# Nanobody designs against a RelE/StbE toxin

The target is the RelE/StbE replicon stabilization toxin from Alphaproteobacteria.

Target sequence: MKVIFSNVARRGLKRMPVTDRVAIVSKLERFAADGTGDVIKLVGEPRFRLRHGVWRAVFELVDDVYVVRIAHRKDIYR

Starting nanobody, numbered sequentially along the chain: EVQLVESGGGLVQAGGSLRLFCAASGFTVSNYGIAWLRQAPGKRREWVALIRLDGGTYYADSVKDRFTISRDNAKNTVSLQMNSLKPEDTAIYFCARMEPNRPPLWGQGTQVTVSS

The predicted pose of the binder on its target:
């Protein structure tokens, strides 16, 4: 599976420190490879949330890992 | 030859149960994340269940607490136990091996039909 970023998710990556950006992308790629990581299924929607420190990535799992948004935990639900 | 083959589909009455199997050839199933997906007529394919490499599991909300994904390493299979089946569970069910940086390896699918 590939990791694909929406425009919103790409803007979220740019706001992150470089070390966190590299790490969260790597964690998303590992999930796409074998399903592992600090990931939960979100209740009431067909989406997952991956955690890296204070950062959160929300994604859908269809044929690929489609990342909808990435933000600091304080901002992820706005 | 590397492949996945689904089996165990069929016709069942609402409230009934079925167990699907996904048999792997040419690779060891425990080395990969394995998912079940389904496609109903006129609908997009949707994921149903996922078993991680480390054995953790995820379920779609619509099947949680009714379906159970499990792995049998001795038989090199993944299975989907489906209980309390509903007409909306009617679909072709596929198993898929997760792949780094390329599309999942798909099986051919098995039909599940749930009648009222």

All structures and binding outcomes here were computed, not measured.

## 1. L53I/E99S/R102Q

Nanobody L53, in CDR2, lay against target D34 and shared a backbone hydrogen bond with it, while E99 and R102, in CDR3, made backbone bonds to target M1. Replacing all three greatly reduced predicted binding, so the starting design remained the incumbent. No reliable binding mode emerged to show which substitution mattered.

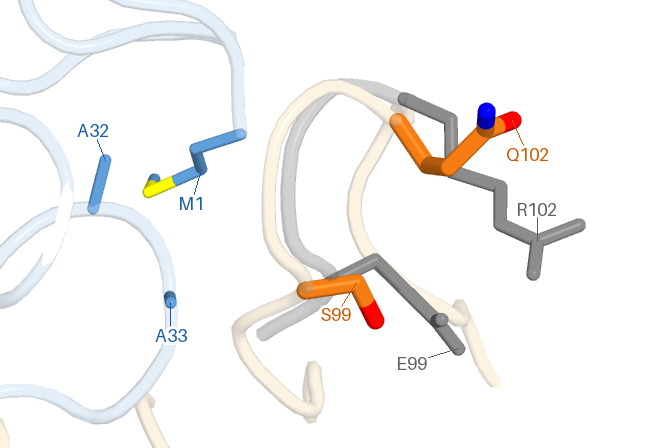
E99S and R102Q near target M1, A32 and A33, with old side chains gray, new ones orange and target residues blue. Here and below, any dashes link polar atoms that lie close in one sampled model; only those that persist from model to model count as bonds in the text.

## 2. G33K

G33, in CDR1, only grazed target D34. Lysine here was predicted to be deleterious. The complex could not be modelled with confidence, but a long side chain may not fit where glycine sat, even with an acidic partner nearby.

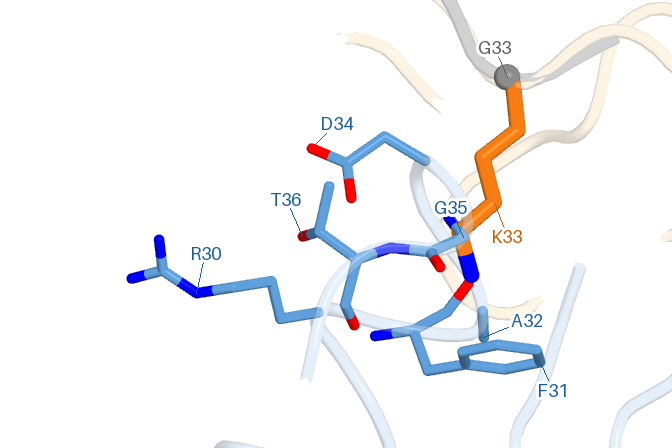
G33K laid onto the incumbent's pose, near target F31, D34 and G35.

## 3. G33S/R52K/R102I

R52, in CDR2, touched target G35 and T36 and hydrogen-bonded to the backbone of G35 and G37. Changing it along with G33 (beside target D34) and R102 (bonded to target M1) brought a large predicted loss. The pose was uncertain, and the three effects could not be separated.

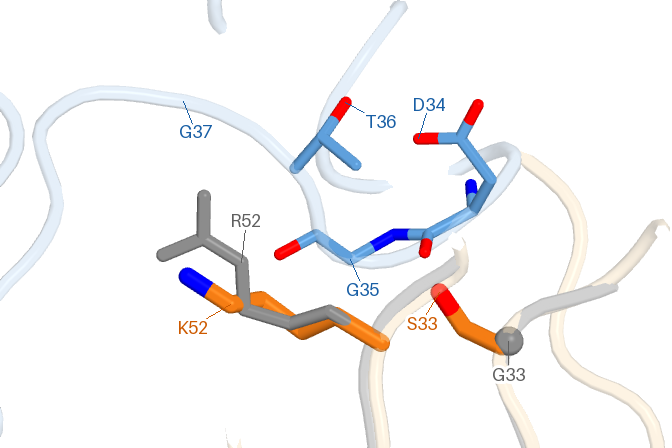
R52K and G33S laid onto the incumbent's pose, near target D34 to G37.

## 4. P100Y

P100, in CDR3, brushed target M1 and A33. With tyrosine, computed binding went down. No dependable structure resulted, though the aromatic ring may have been too bulky for this spot.

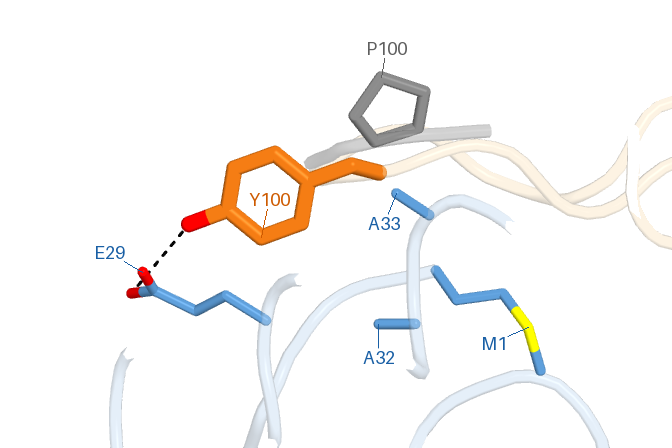
P100Y near target M1, A32 and A33.

## 5. R52P/E99Q/P100A

R52 hydrogen-bonded to the target loop at G35 and G37, E99 bonded to target M1, and P100 lightly touched M1 and A33. Predicted binding improved, and this design became the incumbent.

P52 gave up the arginine's hydrogen bonds but still rested on target G35. Q99 kept the bond to M1, and A100 settled against target A33. Proline may have helped shape CDR2, while the other substitutions may have fitted CDR3 better to the target; their individual shares were unresolved.

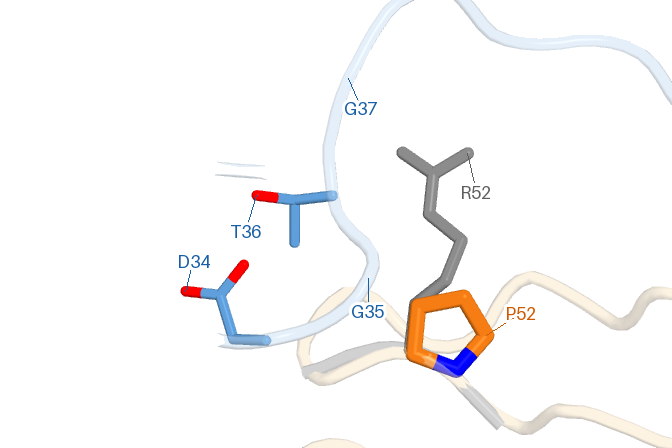
R52P beside target D34 to G37.

## 6. N101Q/P103G

In CDR3, N101 made a backbone hydrogen bond to target M1, which P103 only skimmed. The pair of substitutions was predicted to stabilize the complex and was carried forward.

Q101 preserved the bond, G103 made no lasting target contact, and framework W106 now reached target D63. Exchanging rigid proline for flexible glycine may have let the end of the loop resettle, although neither substitution was tested alone.

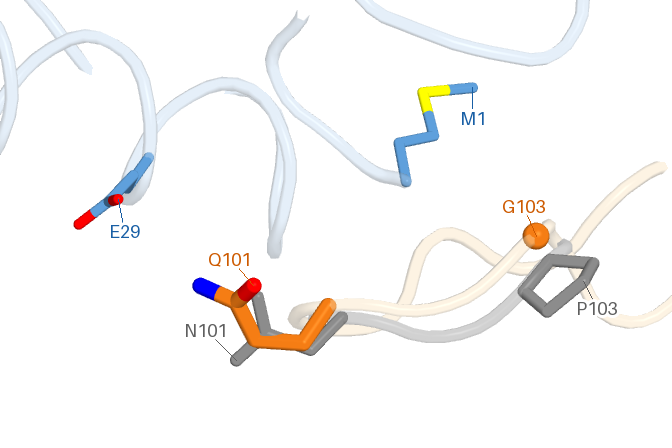
N101Q and P103G near target M1 and E29.

## 7. P52T

The incumbent's P52 rested on target G35. Threonine was predicted to be strongly deleterious.

T52 still touched G35, and nanobody L53 and M98 gained contacts with target T36 and F31, respectively, but framework W47 lost target L61. These shifts did not clearly explain so large a loss. Proline's restraint on the CDR2 backbone may have mattered more than its contact.

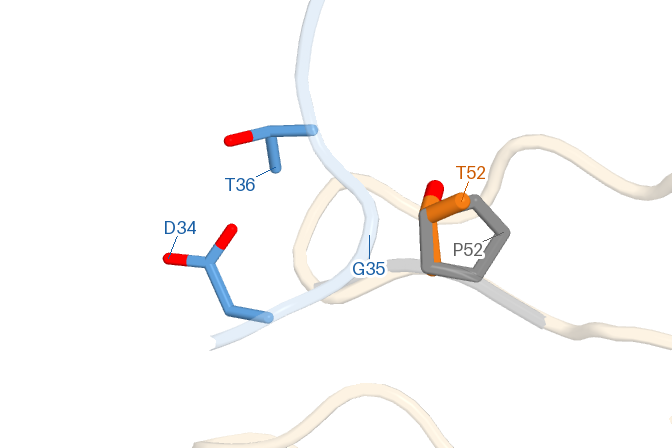
P52T beside target D34, G35 and T36.

## 8. Y58V/M98L

Y58, in CDR2, covered target V39, I40 and F48 and hydrogen-bonded to the V39 backbone. M98, in CDR3, nestled among target M1, A32, D34 and G35. Computed binding fell sharply when both were replaced. No trustworthy pose remained; valine lacks tyrosine's reach and hydroxyl, and branched leucine may fit less well than flexible methionine.

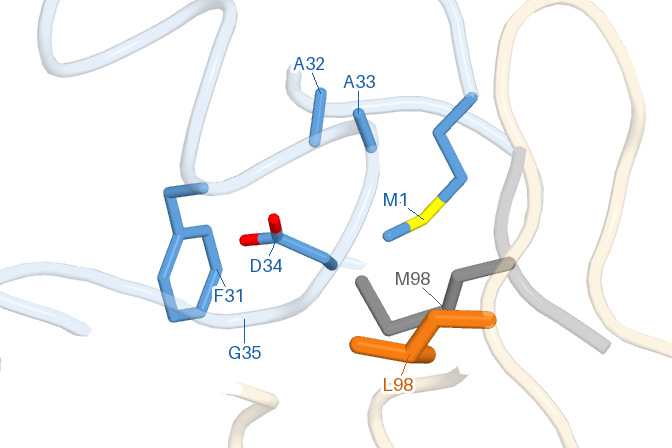
M98L near target M1 and F31 to G35.

## 9. G33T/P52L/L53F

Nanobody G33 and L53 met target D34, and P52 met G35. Enlarging all three was predicted to destabilize the complex severely. The arrangement of the chains was unresolved, but crowding against this target loop was a plausible cause.

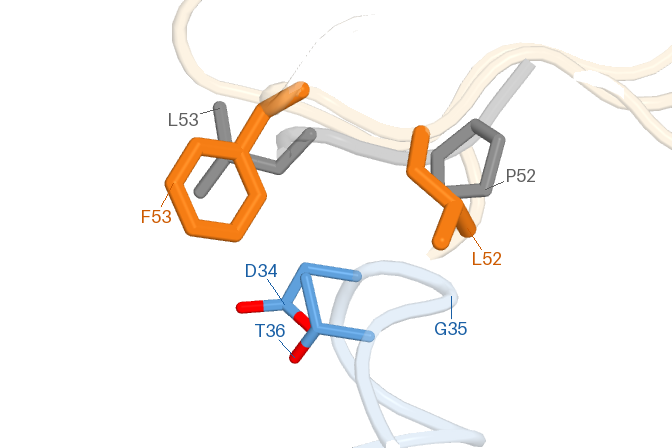
L53F and P52L laid onto the incumbent's pose, beside target D34, G35 and T36.

## 10. Q99E

In the incumbent, Q99 made backbone hydrogen bonds with both target M1 and A33. Restoring the original glutamate reduced predicted binding.

E99 kept only the M1 bond. The side chains are similar in size, so the negative charge probably suited this site less well and may have shifted the backbone. This suggested that E99Q had contributed to the gain in design 5.

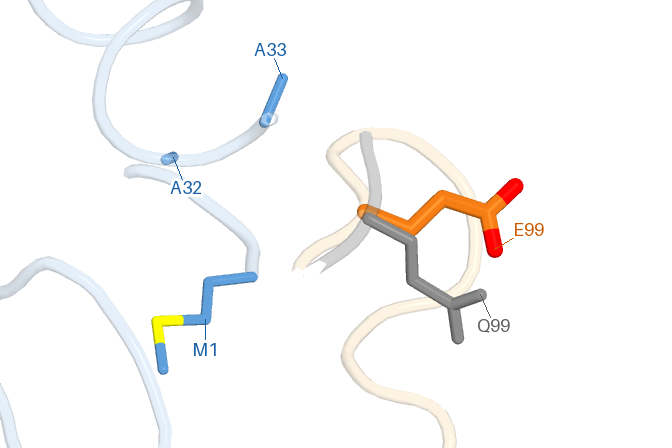
Q99E near target M1, A32 and A33.

## 11. Y58L/Q101N

Y58 lay across target V39, I40 and F48, bonded to the V39 backbone, while Q101 bonded to target M1. The result was a large predicted loss.

L58 kept the nonpolar contacts and added target F31, but could not form the hydrogen bond. N101 still bonded to M1. Framework L37 and W106 lost target V62 and D63, respectively. Either the missing hydroxyl or the shorter residue at 101 could have been responsible.

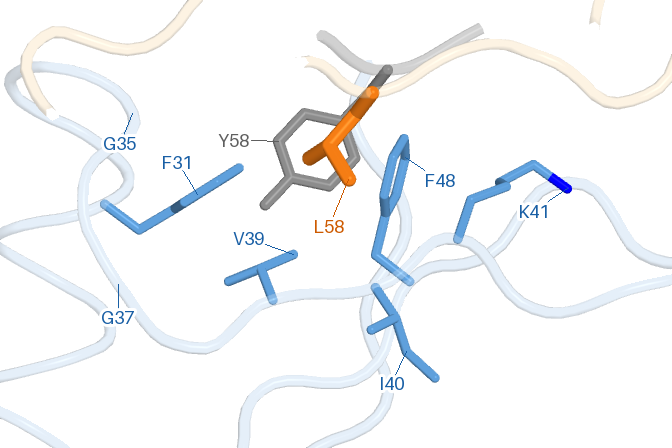
Y58L near target F31, V39, I40 and F48.

## 12. P52R/R102G

P52 touched target G35, and R102 made a backbone bond to target M1. Computed binding went down steeply, with no credible pose. Arginine had been accommodated at 52 in the starting design, so the loss may have combined the removal of proline's restraint with a CDR3 loosened by glycine.

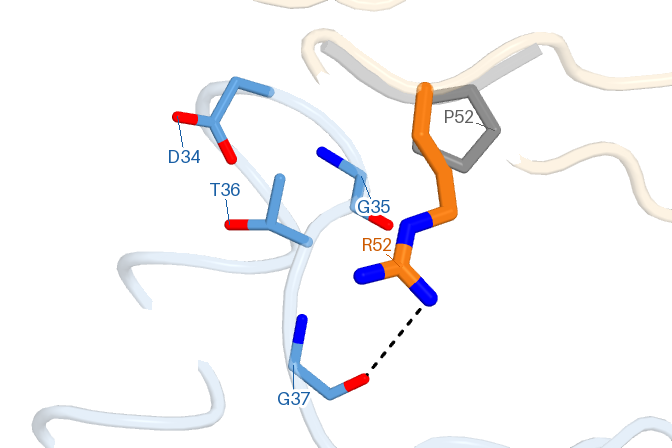
P52R beside target D34 to G37.

## 13. L50A/Y59H

In CDR2, L50 leaned on target F31, and Y59 had marginal contact with target K41. Predicted binding was much reduced. The model gave no clear placement, but alanine could have left a gap beside the F31 ring; the part played by Y59H was unknown.

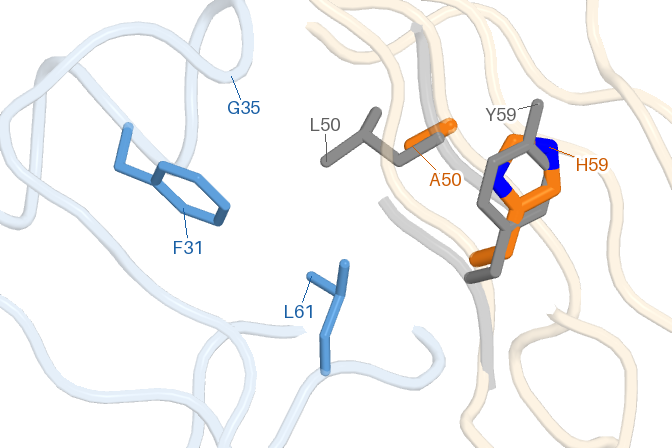
L50A and Y59H laid onto the incumbent's pose, with target F31, G35 and L61.

## 14. Y58I/Q101A

This design again changed Y58, which spanned target V39, I40 and F48, and Q101, bonded to target M1. The combination was predicted to be highly deleterious.

I58 retained V39 and F48 but lost I40 and the hydrogen bond to V39, while A101 kept the M1 bond. As in design 11, framework contacts with target V62 and D63 disappeared. Both designs removed Y58 and Q101 together, so either residue might have supported that edge of the interface.

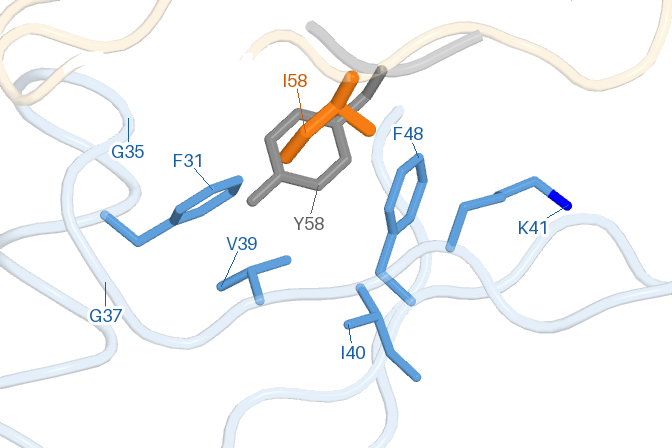
Y58I near target V39, I40 and F48.

## 15. G33T/Y59M

Nanobody G33 and Y59 sat at the fringes of target D34 and K41, respectively. Their substitution produced a large predicted loss and an ill-defined complex. Such light contacts did not explain it, and the residues may instead have supported the nanobody's loop shapes.

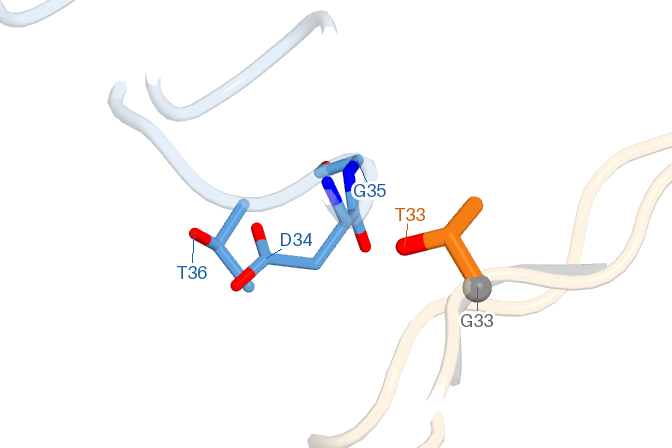
G33T laid onto the incumbent's pose, near target D34, G35 and T36.

## 16. L53R

L53 set a nonpolar side chain against acidic target D34 while hydrogen-bonding to its backbone. Arginine was predicted to be beneficial, and the design became the incumbent.

R53 kept the backbone bond, added a salt bridge to D34 and reached target T36. Nanobody M98 also gained contact with target F31. Pairing a long, positive side chain with the aspartate was the likely source of the gain.

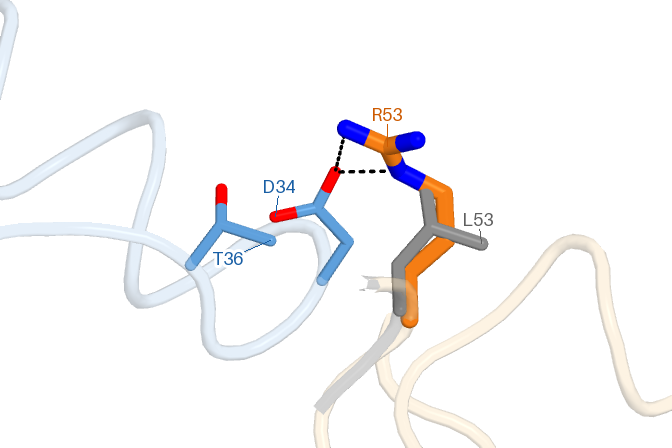
L53R beside target D34 and T36.

## 17. G33K/R53Y/D54Y

Nanobody G33 bordered target D34, R53 formed the salt bridge to it, and D54, in CDR2, touched target T36. Computed binding dropped heavily, leaving no convincing pose. Tyrosine could not supply arginine's charge, and G33K had already been unfavorable alone, so several causes were possible.

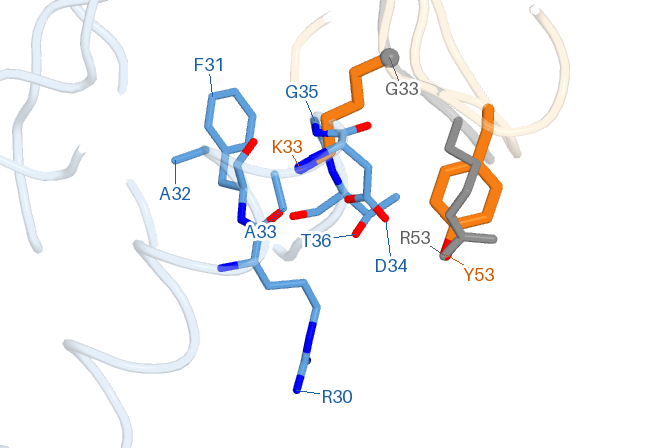
R53Y and G33K laid onto the incumbent's pose, near target R30 to T36.

## 18. G33R/R53K/Y59F

G33 and Y59 made glancing contacts with target D34 and K41, respectively, and R53 paired with D34. The substitutions were predicted to destabilize the complex greatly, and its geometry was uncertain. Lysine kept the charge at 53 and Y59F removed only a hydroxyl, making bulk at 33 a suspect, though not an isolated one.

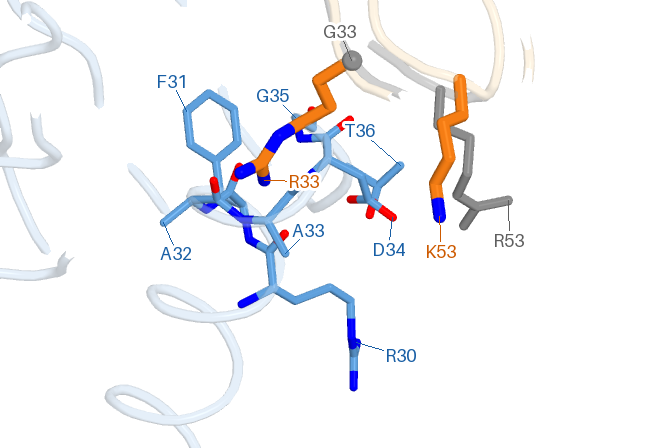
G33R and R53K laid onto the incumbent's pose, near target R30 to T36.

## What the predictions favor

Design 16 was the best overall, carrying R52P/L53R/E99Q/P100A/N101Q/P103G. Its predicted binding was greatly improved over the start, and its interface was modelled with confidence.

Final sequence: EVQLVESGGGLVQAGGSLRLFCAASGFTVSNYGIAWLRQAPGKRREWVALIPRDGGTYYADSVKDRFTISRDNAKNTVSLQMNSLKPEDTAIYFCARMQAQRGPLWGQGTQVTVSS

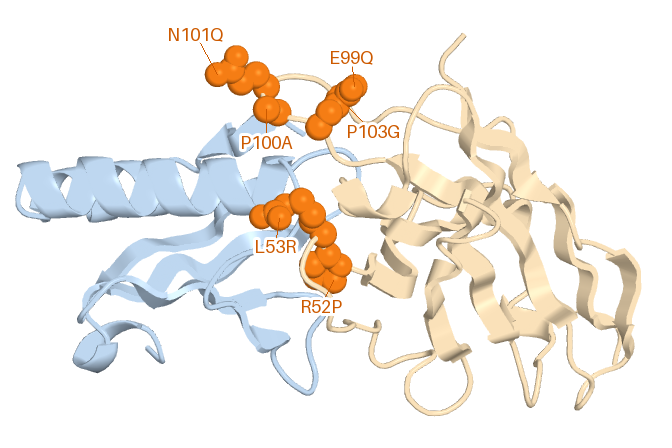
The final complex, with the target pale blue, the nanobody pale orange and side chains differing from the start as orange spheres.

At the target's D34 to T36 loop, the predictions favored arginine at nanobody position 53 to pair with D34, and proline at 52. Near the target's N-terminus, they favored neutral glutamine over glutamate at 99. These three preferences each rested on a single substitution. A100, Q101 and G103 were favored only in combinations, in a CDR3 that held target M1 through backbone bonds from positions 99, 101 and 102.

Large nonpolar side chains carried much of the remaining modelled interface: nanobody L50 and M98 against target F31, W47 against target F48 and L61, and Y58 across target V39, I40 and F48, with its hydrogen bond to V39. Framework D61 formed a salt bridge with target K41, while L37 and W106 met target V62 and D63.

The predictions argued against tyrosine at nanobody position 100 and threonine at 52. Every design that replaced G33, Y58, Y59 or R102 also lost predicted binding, although among these only G33K was tested alone, so keeping all four is the cautious choice.